# Fitting a minibinder around a phenylalanine on SecB

A phenylalanine on a strand of SecB, the bacterial protein-export chaperone, sat at the heart of this binding site. A 63-residue minibinder gathered around it and reached out to neighbouring strands, loops and helices.

Target sequence: MTLLRIRADETDVPVVPSDVAMIIGATEPIEVRLDEVHAGPVAAAAAEMQVKFERGQPGFAYVEERDVLMVRLEHKVSCFTADEPESATNVHMQHIVAFQVLHELEVSAAAIGAFIETNAYFIAYPYVRQSITQFTAALGLPPVVLGFMKRDEWPFQEEDGQDDSPKRNADAGSAADKAALELSK

Starting binder sequence: SKYLFISIKMFNKLVKIVRKIAKEKGLSIAEAAELLKKEADERGLGENNPDLKQFFSLMLEDN

The predicted pose of the binder on its target:
Amino acid sequence: MTLLRIRADETDVPVVPSDVAMIIGATEPIEVRLDEVHAGPVAAAAAEMQVKFERGQPGFAYVEERDVLMVRLEHKVSCFTADEPESATNVHMQHIVAFQVLHELEVSAAAIGAFIETNAYFIAYPYVRQSITQFTAALGLPPVVLGFMKRDEWPFQEEDGQDDSPKRNADAGSAADKAALELSK
Amino acid sequence: SKYLFISIKMFNKLVKIVRKIAKEKGLSIAEAAELLKKEADERGLGENNPDLKQFFSLMLEDN
């Protein structure tokens, strides 16, 4: 009945390219959408702005009744002056990339992670670029446009793992980290 | 969206915990995951934690 099974493999088993190829061969992207955005404040006029590009931890969910693998990607753009980095204008975005699972597929979570890193981000990139342009313009910033994506030149840096950003996901991640710590004892 | 997402990092962390329980208690992975869910429920850790809900949904539905 459920087409996707996730194995609890040893974490030291390497992910090979054929594992990702199995996911690609068994799935079809069916939707990319902006799911949430938190943007502001409206920028003060400034002659010189710096831009920082960050991404959060990717997540996934599986919708068993539809056999859909949902991938959630987090991106943040911060615009500020060197003099007042604390007074940044931020655009914090979550996009969903949905994949229809077409036939039986059994993989590790590590393989899903590799698939996300090598496929889902590339699929979402034009949508992320459009969202950045749209929301930075709406906030009065000079146009911020993502350049061409190259494998070795990914513009988004990872946020520090325990970032306490005032977003819904940060709160959920902190609670989950605490729960995992308690259960590990 | 109302889906219960889990990060890859958190999923792997919970898998390590399940595997440690299985090894220490001589249990199958499924049995260890059931034990972990029972402990989480007893401690009230799972009810408002979507990561744990999604993890257990993925690990315990296999019959």
């Amino acid at each position: 009945m459920t087409l996707l099974r996730i194995r609890a493999d040893e974490t030291d088993v390497p992910v090979v390219p054929s594992d990702v190829a199995m996911i690609i061969g068994a799935t079809e992207p069916i939707e990319v959408r902006l799911d949430e955005v938190h943007a502001g404040p409206v920028a003060a006029a400034a002659a010189e702005m710096q831009v920082k590009f960050e991404r959060g931890q990717p997540g996934f969910a599986y919708v068993e009744e539809r056999d859909v693998l949902m991938v959630r990607l987090e991106h943040k753009v911060s615009c500020f002056t060197a003099d007042e980095p604390e007074s940044a204008t931020n655009v914090h975005m979550q996009h969903i990339v949905a994949f229809q699972v077409l036939h039986e597929l059994e993989v590790s979570a590590a393989a899903i992670g590799a698939f996300i890193e090598t496929n889902a981000y590339f699929i979402a990139y034009p949508y992320v670029r459009q969202s950045i342009t749209q929301f930075t313009a709406a906030l009065g910033l000079p146009p911020v446009v993502l350049g061409f994506m190259k494998r070795d030149e990914w513009p988004f840096q990872e946020e520090d793992g325990q970032d306490d950003s005032p977003k819904r996901n940060a709160d959920a991640g902190s609670a989950a980290d605490k729960a995992a710590l308690e259960l590990s004892k | 969206s109302k889906y219960l997402f889990i990060s890859i990092k958190m999923f792997n962390k919970l898998v390590k915990i399940v595997r440690k329980i299985a090894k220490e208690k001589g249990l199958s992975i499924a049995e260890a995951a059931e034990l972990l869910k029972k402990e989480a429920d007893e401690r009230g850790l799972g009810e408002n934690n979507p990561d744990l809900k999604q993890f257990f949904s993925l690990m315990l539905e296999d019959n």

Every structure and effect on binding described here came from computation, not experiment. Each trial made substitutions in the best binder so far, called the parent.

## 1. p.Glu61Val

With p.Glu61Val on the binder, predicted affinity roughly matched the parent's. Glu61, in the binder's tail, had sat near the like-charged target Glu64, whereas valine rested against target Thr2 and Arg5. Removing the apparent repulsion brought no clear benefit, and the parent stayed.

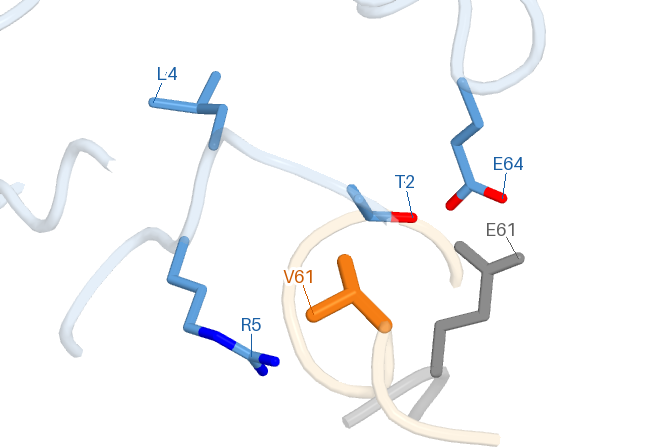
Binder p.Glu61Val, with the old side chain gray, the new one orange, and target Thr2, Leu4, Arg5 and Glu64 blue. Here and below, any dashes link polar atoms that lie close in one sampled model; only those that persist from model to model count as bonds in the text.

## 2. p.Glu61Thr

A quick computational pass on p.Glu61Thr suggested it was binding-neutral. Threonine turned the like-charge encounter with target Glu64 into a hydrogen bond, so that pairing probably mattered little either way. The substitution was not kept.

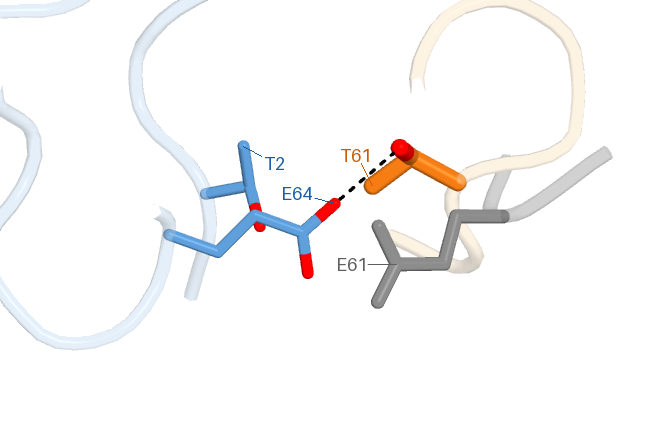
Binder p.Glu61Thr beside target Thr2 and Glu64.

## 3. p.Ile8Thr

Predicted binding under p.Ile8Thr was preserved. In the binder's first helix, the smaller threonine gave up target Ile112, Gly113 and Ile116, but still touched Phe60 and made the backbone hydrogen bond to Pro58. The extra hydrophobic reach seemed dispensable, though the parent kept isoleucine.

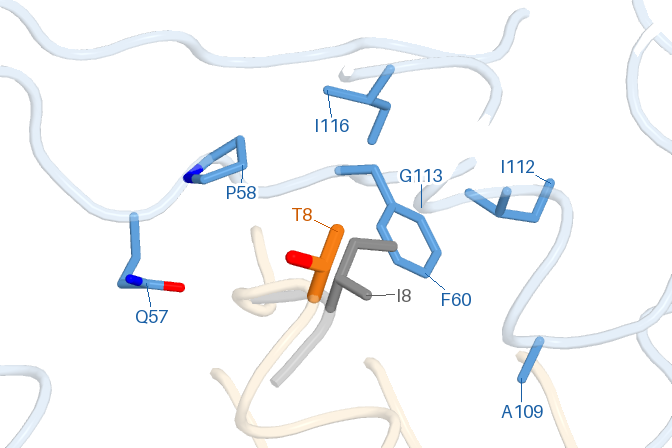
Binder p.Ile8Thr among target Pro58, Phe60, Ile112, Gly113 and Ile116.

## 4. p.Phe11Gln, p.Arg43Asn and p.Ser57Lys

With p.Phe11Gln, p.Arg43Asn and p.Ser57Lys, predicted affinity fell far below the parent's. In the first helix, Gln11 lost target Ile6 and put a polar amide against Phe60 and Ala109. In the second, Asn43 lost arginine's hydrogen bond to the target Glu182 backbone. Binder position 57 stayed peripheral, and the pose shifted. Either loss could have hurt, and the set was dropped.

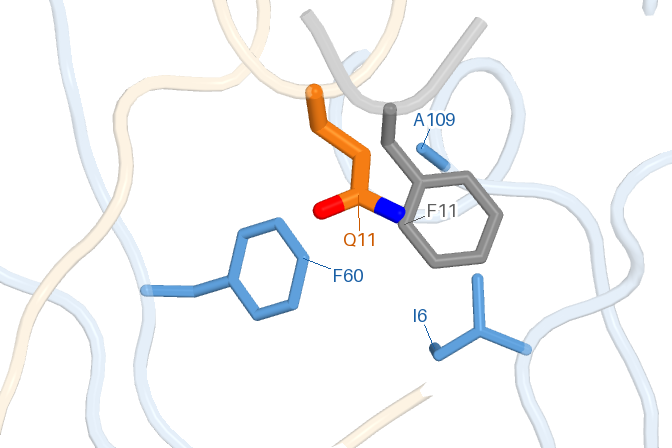
Binder p.Phe11Gln with target Ile6, Phe60 and Ala109.

## 5. p.Gln54Phe

In the model, p.Gln54Phe seemed to hurt binding. Glutamine in the third helix had touched target Ala61, and the ring added Phe60 and Tyr62. However, the binder moved, and its Met10 left target Ala176 and Asp177 for Asn169 and Gly173. Accommodating a rigid ring may have spoiled the fit elsewhere, and the parent stood.

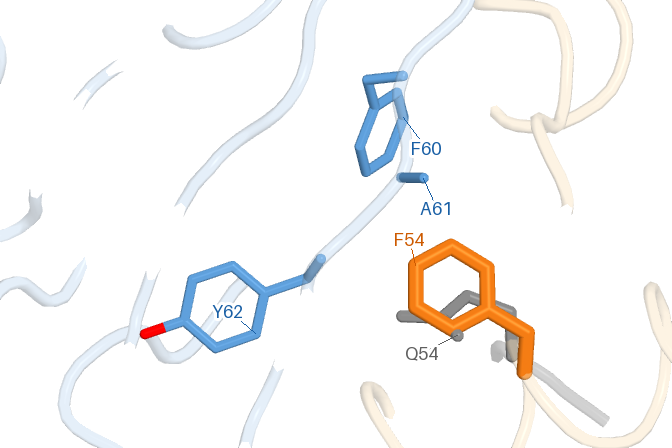
Binder p.Gln54Phe against target Phe60, Ala61 and Tyr62.

## 6. p.Gln54Met

Predicted binding under p.Gln54Met was improved, and this variant became the parent. Methionine lay against target Ala61 just as glutamine had, so the contacts did not explain the gain. A flexible, nonpolar chain may have suited that small hydrophobic surface without displacing the binder.

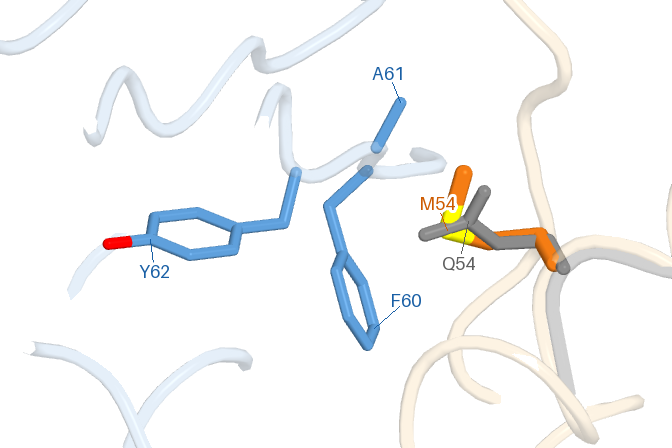
Binder p.Gln54Met against target Phe60, Ala61 and Tyr62.

## 7. p.Leu45Val, p.Asp51Asn and p.Asp62Thr

With p.Leu45Val, p.Asp51Asn and p.Asp62Thr, computed affinity decreased. The binder's loop residue Leu45 had nestled against target Ala179 and Leu183, while the shorter valine met Ala175. Binder Asn51 lost target Ala176, and Thr62 in the tail found target Arg5. The pose changed, perhaps from a looser hold on the target's C-terminal helix. None of the substitutions was kept.

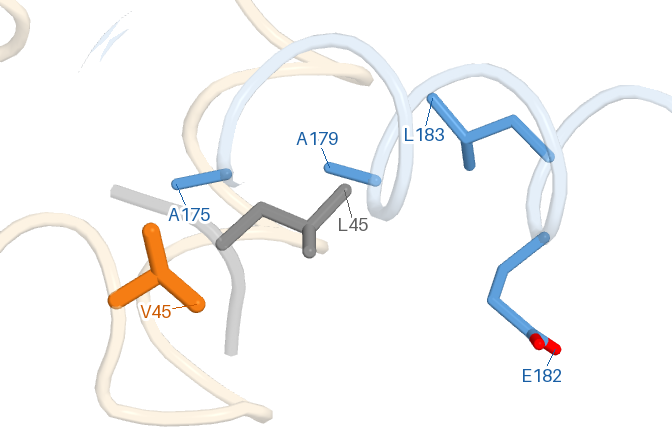
Binder p.Leu45Val near target Ala175, Ala179, Glu182 and Leu183.

## 8. p.Tyr3Ile, p.Val15Trp and p.Ile17Val

A pass on p.Tyr3Ile, p.Val15Trp and p.Ile17Val predicted much weaker binding, and the set was discarded. Near the binder's N-terminus, Ile3 retained target Val63 and Met70. In the first helix, Trp15 kept target Ala8 but lost Thr11, and Val17 lost target Ala180. These modest changes did not explain so large a drop, although tryptophan may have been too bulky.

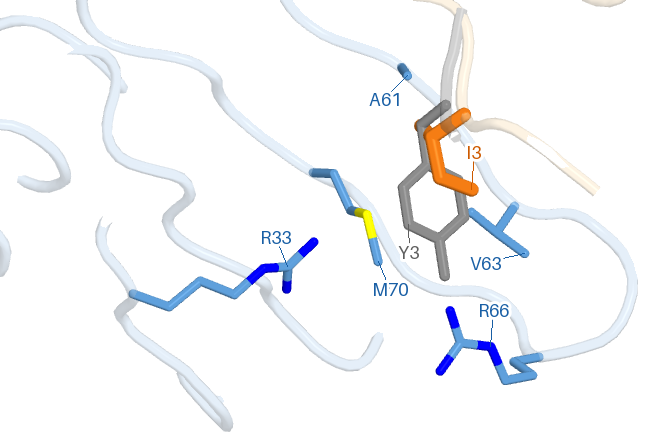
Binder p.Tyr3Ile with target Val63, Arg66 and Met70.

## 9. p.Asn12Tyr

Modelled binding under p.Asn12Tyr was greatly improved. Asparagine in the first helix had reached only target Thr11. Tyrosine also covered target Ala109 and Ala110 and hydrogen-bonded to the Ala109 backbone, while binder Lys16 gained a salt bridge with target Asp12. The longer side chain plausibly helped by spanning a target loop and helix. This became the parent.

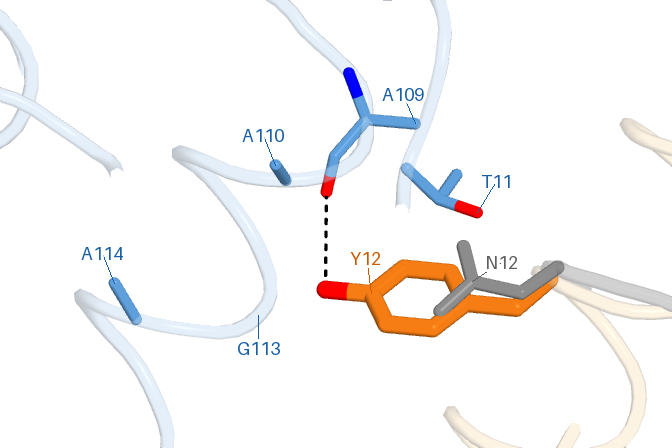
Binder p.Asn12Tyr with target Thr11, Ala109 and Ala110.

## 10. p.Leu4Asp, p.Met59Lys and p.Glu61Val

With p.Leu4Asp, p.Met59Lys and p.Glu61Val, predicted affinity increased, and all were carried forward. Binder position 4 remained at the fringe. In the tail, Met59 had leaned on target Ile6; Lys59 instead paired with its backbone and lay along Arg5. Binder position 61, previously without a stable partner, now made backbone hydrogen bonds with target Ile6 and Ala8 and touched Arg5, Arg7 and Glu106.

This resembled strand pairing, which valine generally favors. Yet p.Glu61Val alone had been neutral in an earlier parent, so the credit belonged to the combination.

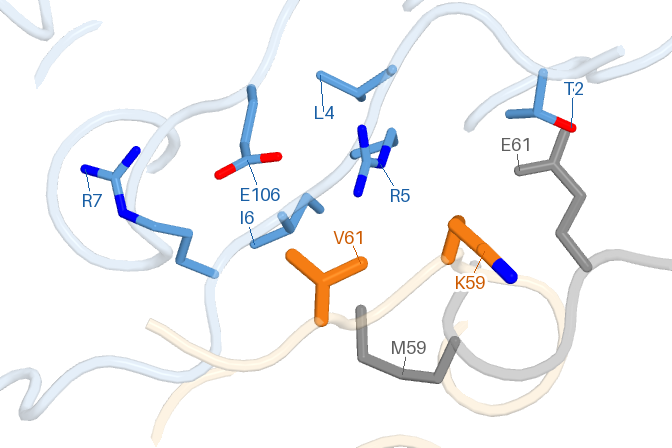
Binder p.Glu61Val and p.Met59Lys near target Arg5, Ile6, Arg7 and Glu106, with the old binder laid onto the new pose.

## 11. p.Phe5Val, p.Ile6Tyr and p.Ala40Ser

In the model, p.Phe5Val, p.Ile6Tyr and p.Ala40Ser seemed to hurt binding severely. In the binder's N-terminal loop, Val5 no longer reached target Met70 or Ile96, and Tyr6 kept the backbone bond to target Phe60 but lost the packing. In the second helix, Ser40 lost target Leu183. Reduced hydrophobic burial was a likely cause, though no substitution was tested alone. The parent stayed.

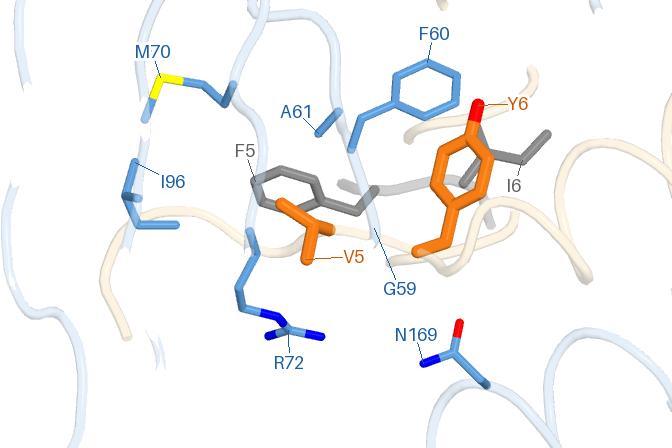
Binder p.Phe5Val and p.Ile6Tyr among target Phe60, Met70, Arg72 and Ile96.

## 12. p.Ser7Thr, p.Tyr12Thr and p.Ala40Gln

Predicted binding under p.Ser7Thr, p.Tyr12Thr and p.Ala40Gln was preserved, leaving the parent in place. The binder's loop residue Thr7 gained target Gln57, Thr12 kept target Thr11 but lost Ala110, and Gln40 let go of target Leu183. Given trial 9, this was surprising. New contacts may have compensated, or tyrosine may have mattered less once the tail was paired.

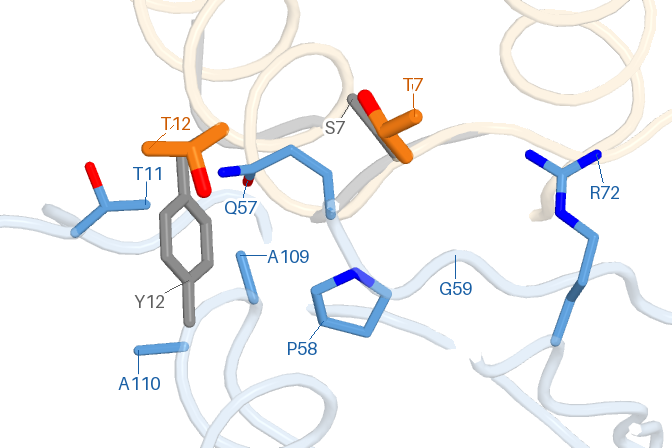
Binder p.Ser7Thr and p.Tyr12Thr with target Thr11, Gln57, Ala109 and Ala110.

## 13. p.Phe5Trp

With p.Phe5Trp, computed affinity was about level with the parent's. Tryptophan kept all of phenylalanine's partners, including target Met70 and Ile96, and added Val71. The pocket apparently accepted a larger ring without rewarding it, and phenylalanine remained.

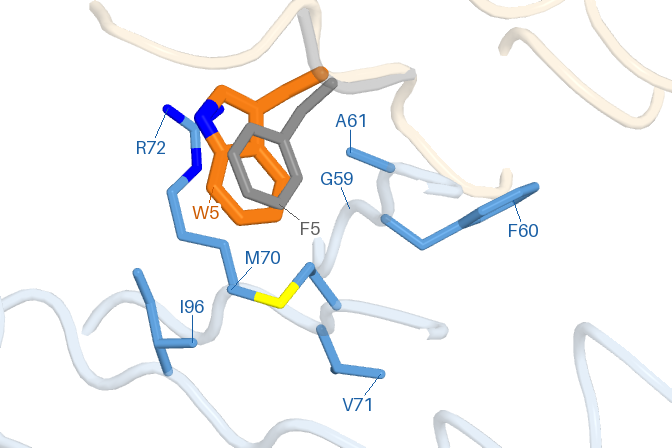
Binder p.Phe5Trp among target Phe60, Met70, Val71, Arg72 and Ile96.

## 14. p.Met54Gln

The reversion p.Met54Gln seemed binding-neutral in the model. Methionine by now touched target Ala61 and Tyr62; glutamine kept Ala61 and hydrogen-bonded to the Tyr62 backbone. That bond, absent at the start, might explain why methionine's earlier advantage had faded. The parent retained Met54.

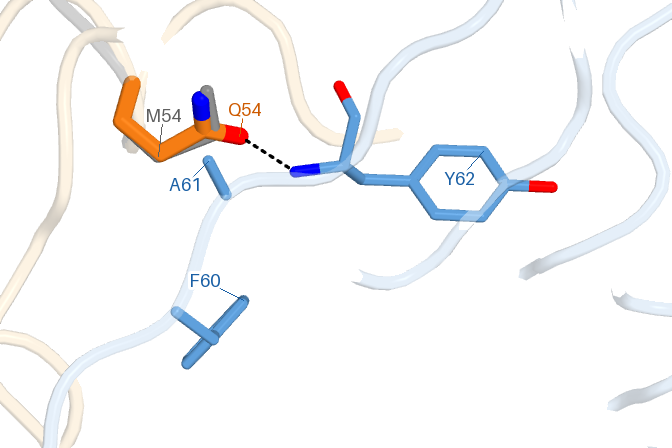
Binder p.Met54Gln beside target Phe60, Ala61 and Tyr62.

## 15. p.Arg19Met

Expected binding under p.Arg19Met was preserved. In the first helix, methionine stayed against target Ala8 and Asp9 but lost the Glu10 contact and arginine's hydrogen bond to the Ala8 backbone. Those interactions apparently added little, perhaps because water competed for them. The parent was unchanged.

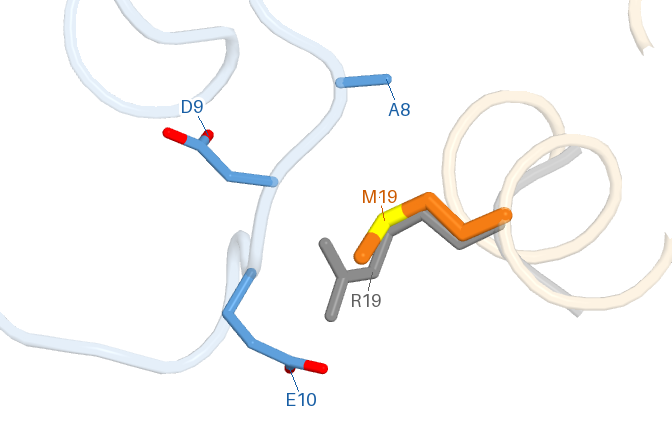
Binder p.Arg19Met with target Ala8, Asp9 and Glu10.

## What SecB wanted from a binder

The best design came from trial 10 and carried p.Leu4Asp, p.Asn12Tyr, p.Gln54Met, p.Met59Lys and p.Glu61Val. Its predicted binding was far better than the starting binder's, and its interface was modelled with confidence.

Final binder sequence: SKYDFISIKMFYKLVKIVRKIAKEKGLSIAEAAELLKKEADERGLGENNPDLKMFFSLKLVDN

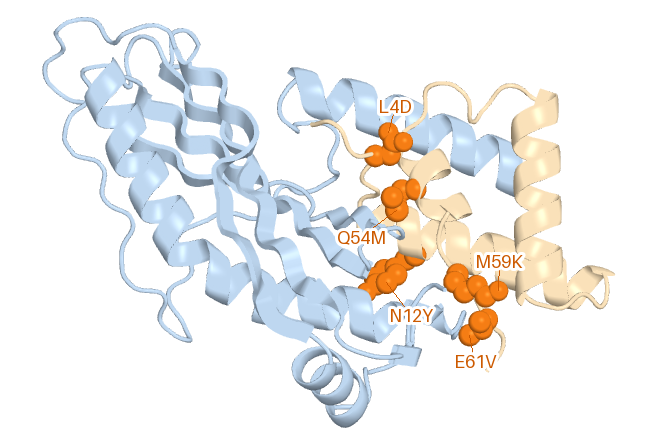
The final complex, with the target pale blue, the binder pale orange and side chains that differ from the start as orange spheres.

The predictions favored hydrophobic cover around target Phe60, supplied by binder Phe5, Ile6, Phe11 and Leu58, with either phenylalanine or tryptophan at position 5. They also favored a tail whose Lys59 and Val61 paired with the target backbone at Ile6 and Ala8. Tyrosine at binder position 12 and flexible methionine at 54 each helped when introduced, though both later appeared replaceable. Binder Met10, Ile17, Leu36 and Leu45 provided a nonpolar face for the target's C-terminal helix, while positions 8 and 19 tolerated change.

The predictions argued against phenylalanine at binder position 54. Less certainly, since these substitutions came in groups, they disfavored removing the rings at 5 and 11, shortening Leu45 or adding bulk at 15. Every variant that pulled binder Met10 away from target Ala176 and Asp177 was predicted to bind worse, so the models favored adding contacts without disturbing that arrangement.